User: What is the target?

Model: It is uL11, a protein of the large ribosomal subunit, from Mycoplasmatota.

User: Here is its sequence: MAKKNVVRVAKLQFNAGQAKPGPALAGLGIVMPEFTRKFNDETKNRGDEPVPVKITVFKDKSFEFQLFTSPTSYKIKQAAKIESGSKKSKTEKVGKITFEQLREIAEYKLPDLNTESLDKAILTVYGTAMQMGVEVEGIEEFIQKQGGK

And here is the starting minibinder, 89 residues long: WDEYFIDFLLEWYVQDEEEFKEFIKDFVENYGKEYEEEFYEVYEELIEAKKEEQEALENEDSLEKILKVFKKLAKLFKRLKKLIQKALQ

Here is the predicted structure of the unmutated complex.
Amino acid sequence: MAKKNVVRVAKLQFNAGQAKPGPALAGLGIVMPEFTRKFNDETKNRGDEPVPVKITVFKDKSFEFQLFTSPTSYKIKQAAKIESGSKKSKTEKVGKITFEQLREIAEYKLPDLNTESLDKAILTVYGTAMQMGVEVEGIEEFIQKQGGK
Amino acid sequence: WDEYFIDFLLEWYVQDEEEFKEFIKDFVENYGKEYEEEFYEVYEELIEAKKEEQEALENEDSLEKILKVFKKLAKLFKRLKKLIQKALQ
């Protein structure tokens, strides 16, 4: 037990380098400038991507936080936007990524997921892509291999 | 809560059925009481569909059946996401 008197755990999200005081932080009762400075410093090299954060607040109003990788749906949208080279395609159809792009996202998300299996992580990310209407090249071959062991 | 954050939360909670149940309960009590019945209906269907997914993959079911379960899950997640967004308005 690192800190003995946890009084609150909150999950929030800020864009990298852009955390600032607001109602969500005020409700936690922590020293907001301290949090925003640390968060922004730790995320300054992540561009402007969304960063989920888990904040643990202790009885003495101190806090710890854990950063997560960017949301899966954000990564998929980002990958699908580059599928047609330097310019978007002529259509606004669902978007498309390759299996390799899907696998890379799954590898990126693996630390945030409750699995040690890259194959299961790939299926999780594929589920998000399907929800978004993004097609994945080569996914059917991968799924068949799952059933073949 | 933007769309990406909701997606992150659902991805997080679906990994642990007990945590997911607690999230739904807390969310309904604080924000979604107007939609309580639909929240629990979608939650129950989603939990059942996750079990169908696990069984289909473990039993080496046909590609067609596996994809059908994935499509079912995608619809359920989308429906739950819309409920969350509506309740937060």
């Amino acid at each position: 037990m690192a800190k003995k008197n946890v009084v609150r755990v909150a999950k929030l999200q800020f864009n990298a380098g852009q955390a600032k005081p607001g109602p969500a932080l005020a409700g936690l009762g922590i020293v907001m400038p301290e949090f925003t400075r640390k968060f922004n410093d730790e995320t300054k090299n992540r561009g402007d991507e969304p960063v989920p954060v888990k904040i643990t607040v202790f009885k003495d109003k101190s806090f710890e936080f854990q950063l997560f990788t960017s949301p899966t749906s954000y990564k998929i949208k980002q990958a699908a936007k580059i599928e047609s080279g330097s310019k978007k395609s002529k259509t606004e159809k669902v978007g498309k990524i390759t299996f390799e792009q899907l696998r890379e996202i799954a590898e990126y998300k693996l630390p945030d997921l409750n699995t040690e299996s890259l194959d299961k992580a790939i299926l999780t990310v594929y589920g998000t892509a399907m929800q978004m209407g993004v097609e994945v090249e080569g996914i059917e071959e991968f799924i068949q291999k799952q059933g073949g062991k | 809560w933007d769309e990406y954050f909701i997606d992150f939360l659902l991805e997080w909670y679906v990994q642990d059925e007990e945590e997911f149940k607690e999230f739904i309960k807390d969310f309904v009590e604080n924000y979604g009481k107007e939609y309580e019945e639909e929240f629990y209906e979608v939650y129950e269907e989603l939990i059942e569909a996750k079990k169908e997914e696990q069984e289909a993959l473990e039993n080496e079911d046909s590609l067609e059946k596996i994809l059908k379960v994935f499509k079912k899950l995608a619809k359920l997640f989308k429906r739950l996401k819309k409920l969350i967004q509506k309740a937060l308005q």

Where does it sit?

Model: Binder helix 1 runs from the target's strand at Lys11 and Gln13, past Phe68 and Pro71, to the loop at Leu113 and Asn114. Binder helix 4 lies against the target helices carrying Tyr126, Met130 and Ile143. All structures and mutation effects here are inferred from computer predictions, not measured. Mutations are always in the binder, and each variant is built on, and compared with, the best design so far.

User: How do Tyr4Gln and Phe5Leu rate for binding?

Model: Very harmful, the prediction says. Tyr4 lies against target Pro71, Ser73 and Tyr74 and hydrogen-bonds to Lys77, while Phe5 covers the target strand from Lys11 to Gln13. Without these two broad rings, which may anchor helix 1, no reliable pose emerges.

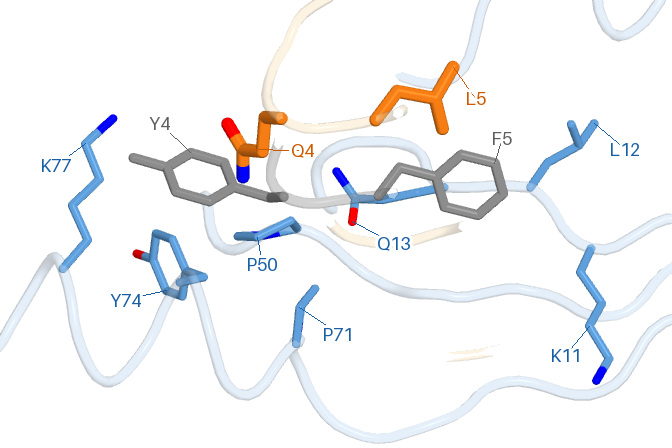
Tyr4Gln and Phe5Leu near target Gln13, Pro71 and Tyr74, with old side chains gray, new ones orange and target residues blue. These views use one predicted model apiece and draw its polar contacts as dashes; a bond that most other predictions lack is treated as absent in the text.

User: Do Glu11Phe and Phe70Leu give better affinity?

Model: No, poorer predicted affinity. Phe11 still meets target Leu113 and Thr124 but cannot make glutamate's hydrogen bond to Thr72. On helix 4, Phe70 spans target Leu123, Tyr126, Met130 and Ile143, whereas Leu70 reaches only Tyr126. Either loss could matter.

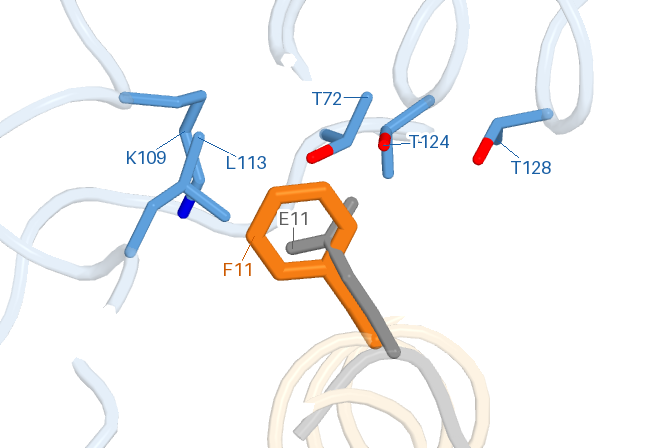
Glu11Phe among target Thr72, Lys109, Leu113 and Thr124.

User: Do Tyr13Asn and Gln15Lys make the binder stickier?

Model: No, it is predicted to be less sticky. Tyr13's hydrogen bond to target Lys11 disappears, as do Gln15's bonds to Asn114 and its contact with Leu113. Neither replacement finds a lasting partner, and the binder sits differently.

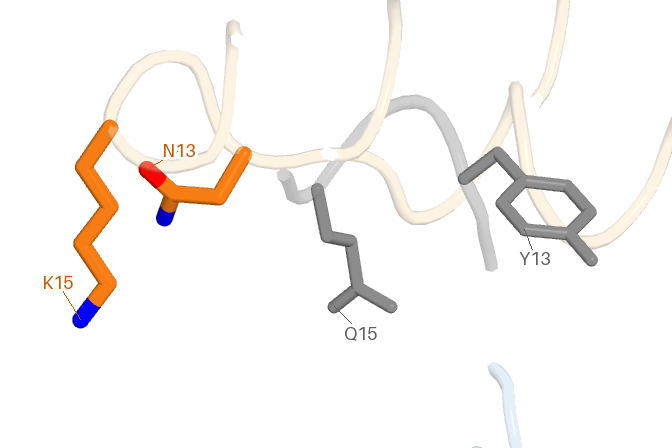
Gln15Lys and Tyr13Asn, with the old binder laid onto the new pose and no target residue close enough to draw.

User: Are Tyr4His, Phe5His and Ala74Tyr bad news for binding?

Model: Yes, very bad news in the prediction, with no trustworthy pose. Histidines offer smaller, more polar rings at the start of helix 1, and tyrosine may crowd the spot where Ala74 meets target Met130 and Gln131.

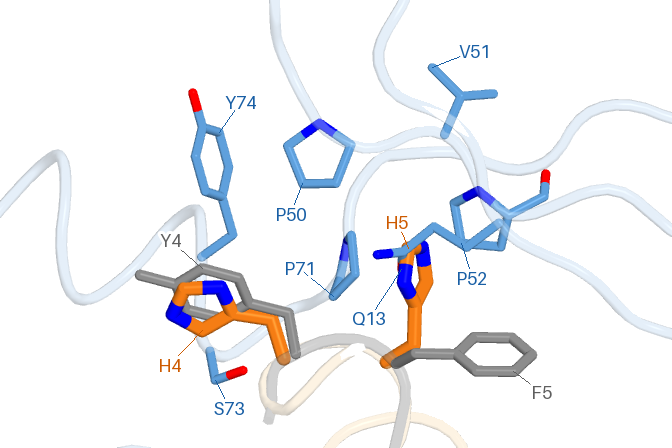
Tyr4His and Phe5His laid onto the earlier pose, near target Gln13, Pro71 and Tyr74.

User: How would you rate Asp7Tyr, Glu60Trp and Leu63Ile?

Model: Most likely harmful to predicted binding. Tyr7 touches target Gln131 but lacks aspartate's hydrogen bonds to it and to Ser73. Trp60 trades target Gly147 and Lys149 for Gln146, and Ile63 loses leucine's hold on target Glu140, Ile143 and Gln144. New contacts from binder Leu67 and Phe77 apparently don't compensate.

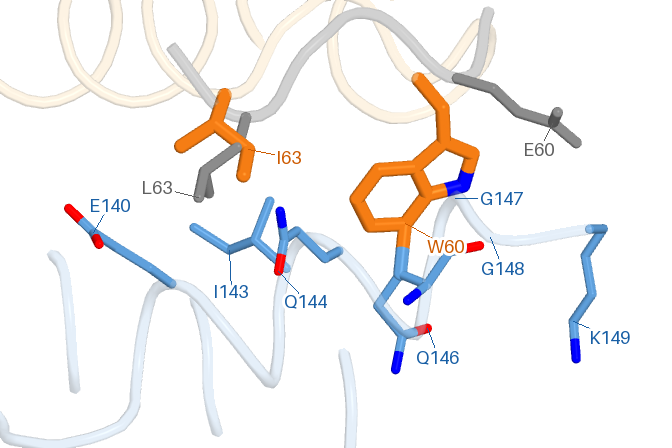
Glu60Trp and Leu63Ile by target Glu140, Ile143 and Gln146.

User: Does affinity improve with Gln15Ile and Glu60Gln?

Model: No, it is expected to fall. Ile15 has no amide for hydrogen bonding and leaves the target's Asn114 loop, while Gln60 leaves the target's tail. Binder Asp7 also loses its bond to target Gln131, suggesting a wider disturbance.

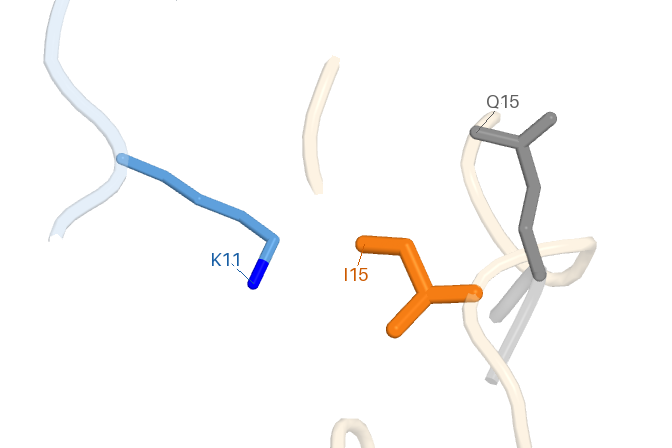
Gln15Ile near target Lys11, with the old binder laid onto the new pose.

User: Is the binder stickier with Asp2Glu and Ala74Leu?

Model: No, far less sticky by prediction, and its placement becomes uncertain. A longer acid may misalign Asp2's hydrogen bond to target Gln13, or leucine may not fit where alanine meets target Met130 and Gln131.

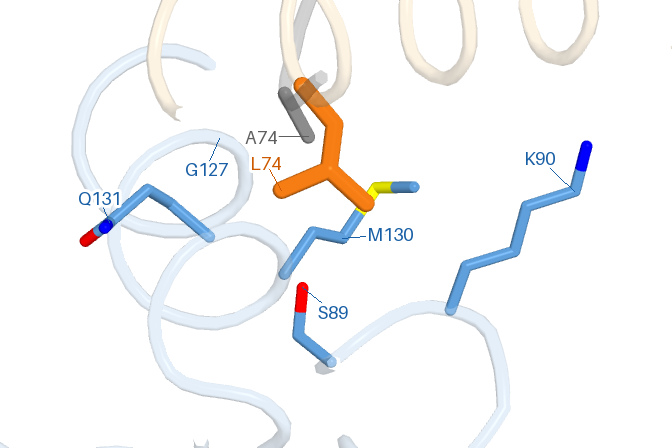
Ala74Leu beside target Gly127, Met130 and Gln131.

User: Do Asp7Gln, Leu63Tyr and Lys81Tyr spell trouble?

Model: Yes, serious trouble for predicted binding, with no dependable pose. Lys81 only grazes target Gln131, so the likelier causes are disturbing Asp7's hydrogen bonds or forcing a large ring against target Ile143 and Gln144.

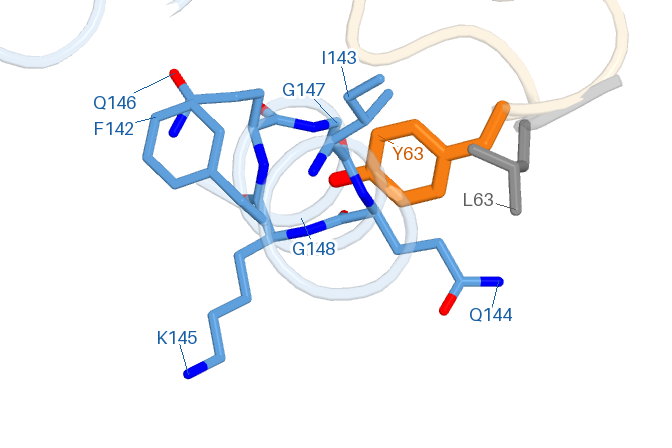
Leu63Tyr laid onto the earlier pose, near target Ile143 and Gln144.

User: What is the verdict on Tyr13Gly and Lys71Trp?

Model: Harmful, going by the prediction. Trp71 rests on target Met130 as lysine does. Gly13 gives up the hydrogen bond to target Lys11 and may loosen helix 1, where Asp7 and Glu11 each lose a contact too.

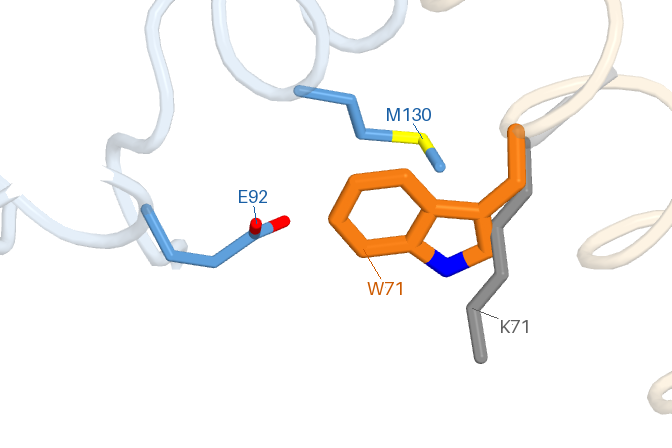
Lys71Trp near target Glu92 and Met130.

User: Do Glu11Arg and Glu60Asp raise affinity?

Model: No, modelled affinity drops sharply, and no convincing pose remains. Asp60 shortens a side chain that touches the target's tail. Arg11 reverses the charge of Thr72's partner close to target Lys109, so repulsion is plausible.

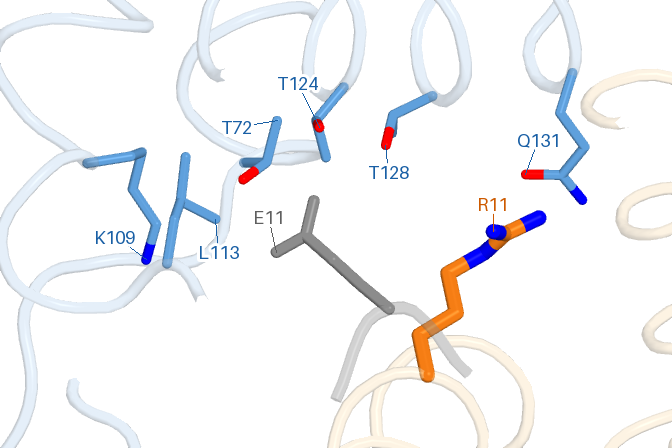
Glu11Arg near target Thr72, Lys109 and Leu113.

User: Do Phe8Trp and Glu60Gly make it stickier?

Model: Yes, it is predicted to be stickier. Trp8 keeps phenylalanine's contacts with the nonpolar patch of target Pro52, Phe68 and Pro71, and its larger ring also reaches Lys11. Binder Glu19 gains a salt bridge to that lysine, while Gly60 merely brushes target Gly147. The credit can't be divided, but both mutations carry forward.

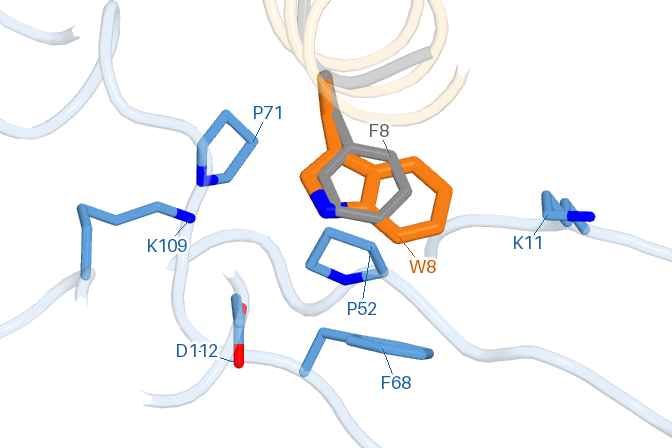
Phe8Trp among target Lys11, Pro52, Phe68 and Pro71.

User: Are Tyr4Leu, Tyr13His and Ala74Phe bad news?

Model: Yes, predicted binding suffers greatly. His13 preserves the bond to target Lys11, but Leu4 loses target Pro71 and Lys77, and Phe74 loses target Met130. Hydrogen bonds from binder Asp2 and Asp7 go too. Every enlargement of Ala74 so far accompanies a large drop, hinting at limited room.

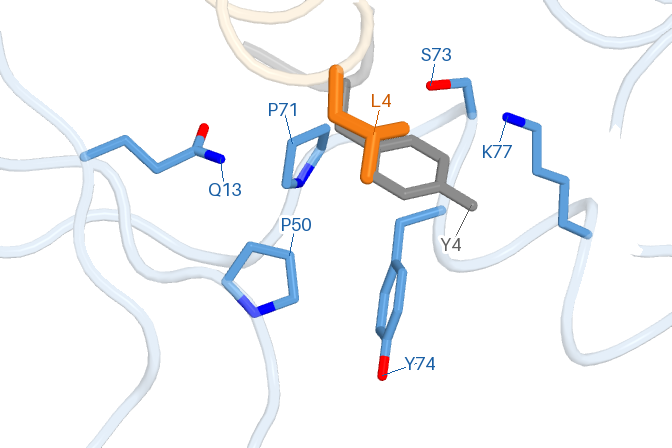
Tyr4Leu by target Pro71, Ser73, Tyr74 and Lys77.

User: How do Tyr4Phe and Glu11Tyr rate?

Model: Most likely harmful, as modelled. Phe4 keeps tyrosine's packing but has no hydroxyl to bond with target Lys77. In the best design so far, Glu11 bonds to target Thr72 and forms a salt bridge with Lys109; Tyr11 does neither. Binder Gln15 also loses part of its grip.

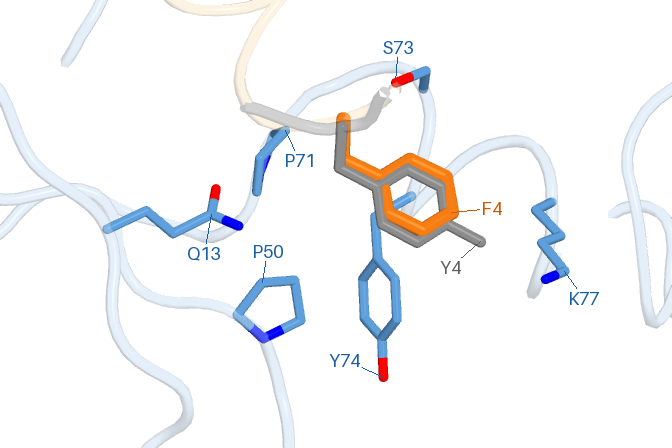
Tyr4Phe beside target Pro71, Tyr74 and Lys77.

User: Do Glu11Asp and Tyr13Ser give better affinity?

Model: No, poorer computed affinity. Asp11 keeps the charge but only skims target Thr72 and misses Lys109, suggesting that reach matters too. The short Ser13 loses touch with target Lys11.

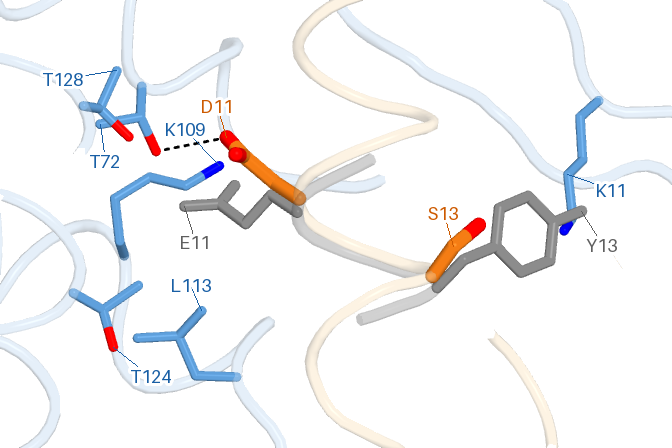
Glu11Asp and Tyr13Ser, with target Lys11, Thr72 and Lys109.

User: Would Glu11Lys and Lys78Gly make it stickier?

Model: No, much less sticky in the prediction. Position 78 hardly meets the target either way, though glycine may weaken helix 4. The new lysine at 11 abandons target Thr72, Lys109 and Leu113, and binder Gln15 loses packing and a hydrogen bond at the Asn114 loop. As with arginine, a positive charge seems unwelcome here.

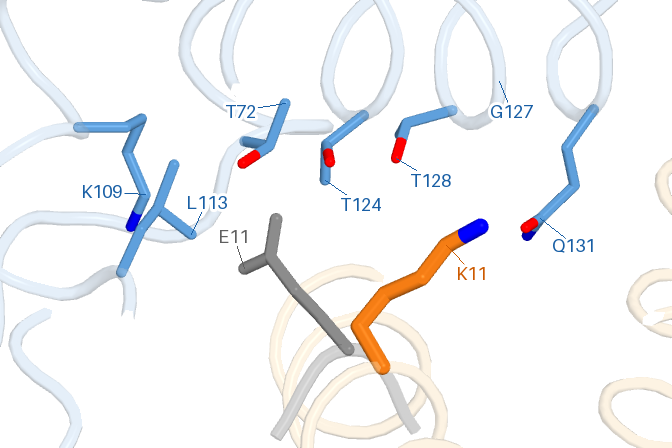
Glu11Lys near target Thr72, Lys109, Thr128 and Gln131.

User: Are Trp8Phe, Trp12Phe and Gly60Glu bad news?

Model: No, neither good nor bad for predicted binding. Phe8 and binder Glu19 lose target Lys11, Glu60 regains the target's tail, and Phe12 contacts target Lys11 and Phe68 as tryptophan does. Undoing the two earlier mutations costs nothing apparent, so Phe12 may compensate, though the contacts don't show how. The best design so far stays unchanged.

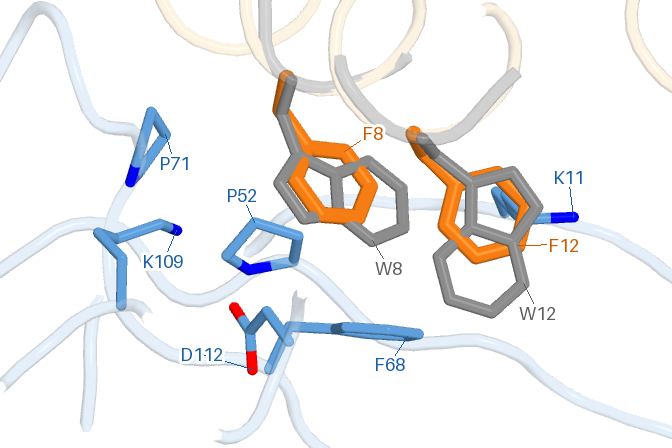
Trp8Phe and Trp12Phe near target Lys11, Pro52 and Phe68.

User: How would you rate Asp2Asn and Phe70Met?

Model: Most likely beneficial to predicted binding. Asn2 keeps the hydrogen bond to target Gln13 without the charge. Flexible Met70 keeps target Tyr126 and Met130 but drops Leu123 and Ile143, and binder Asp7 loses its bond to target Gln131. The contacts don't explain the gain. Both mutations carry forward.

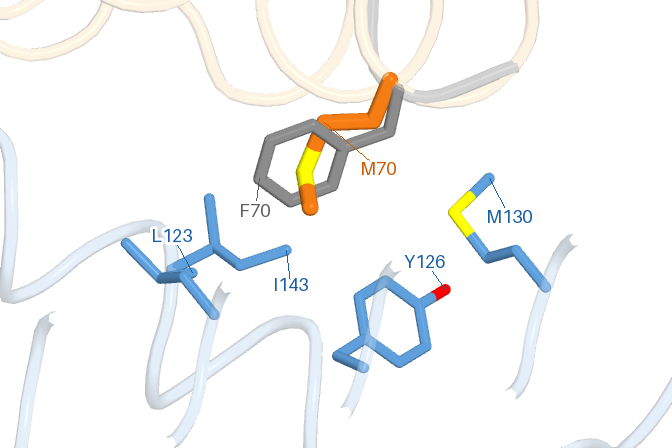
Phe70Met by target Leu123, Tyr126, Met130 and Ile143.

User: Does affinity rise with Trp8Ile and Met70Phe?

Model: No, predicted affinity is far poorer. Phe70 recovers its old contacts, but Ile8 loses target Lys11 and Phe68, and binder Asn2, Tyr4 and Leu9 each lose a contact. Since earlier designs tolerate Phe70, the missing ring at position 8 is the likelier cause.

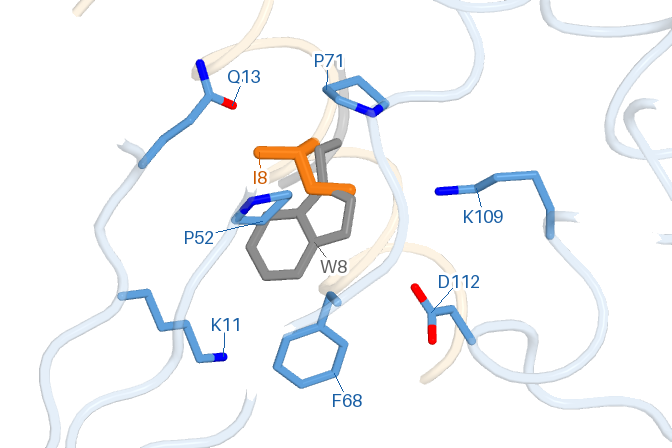
Trp8Ile among target Lys11, Pro52, Phe68 and Pro71.

User: Do Trp12Tyr, Val14Ser and Leu63Val make it stickier?

Model: Yes, stickier in the prediction, so all three are kept. Tyr12 retains target Lys11 and Phe68, Val63 retains target Glu140, Ile143 and Gln144, and position 14 has no lasting contact before or after. Binder Glu11 gains target Thr124, and binder Leu67 gains target Tyr126. Smaller side chains may let the helices settle, but no mutation can be singled out.

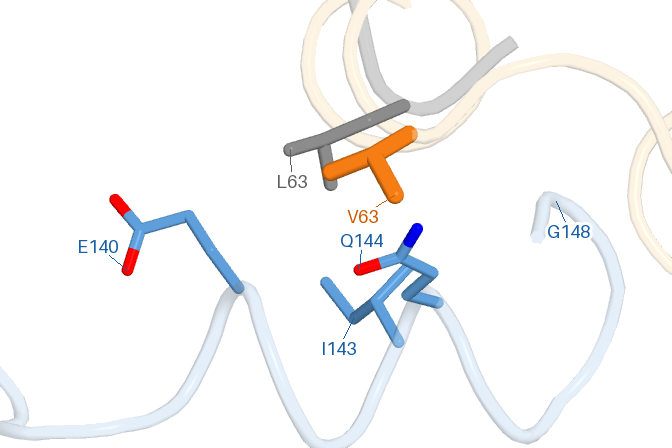
Leu63Val against target Glu140, Ile143 and Gln144.

User: Which design is best overall?

Model: That last variant, which has a confidently modelled interface and is predicted to bind far better than the start. It carries Asp2Asn, Phe8Trp, Trp12Tyr, Val14Ser, Glu60Gly, Leu63Val and Phe70Met.

Its sequence is: WNEYFIDWLLEYYSQDEEEFKEFIKDFVENYGKEYEEEFYEVYEELIEAKKEEQEALENGDSVEKILKVMKKLAKLFKRLKKLIQKALQ

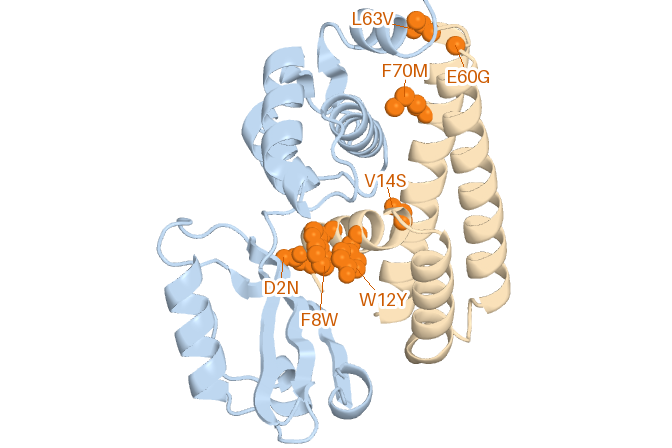
The final complex, with the target pale blue, the binder pale orange and side chains that differ from the start as orange spheres.

User: What does this target want from a binder?

Model: Mutations always come in groups here, so each preference is an inference. On binder helix 1, the predictions favor an aromatic face: Tyr4 with its hydroxyl toward target Lys77, Phe5 on the target strand, tryptophan or phenylalanine at 8 over target Pro52, Phe68 and Pro71, and a ring at 12. Around it they favor well-placed hydrogen bonds, from binder Asn2 to target Gln13, Asp7 to Ser73, Glu11 to Thr72, Tyr13 to Lys11 and Gln15 to Asn114.

On binder helix 4, they favor modest nonpolar side chains along target Tyr126, Met130 and Ile143: Val63, Ile66, Leu67, Met70 and Ala74. They disfavor losing the rings at 4, 5 or 8, a positive, aromatic or shortened residue at 11, small residues at 13, and added bulk at 63 or 74.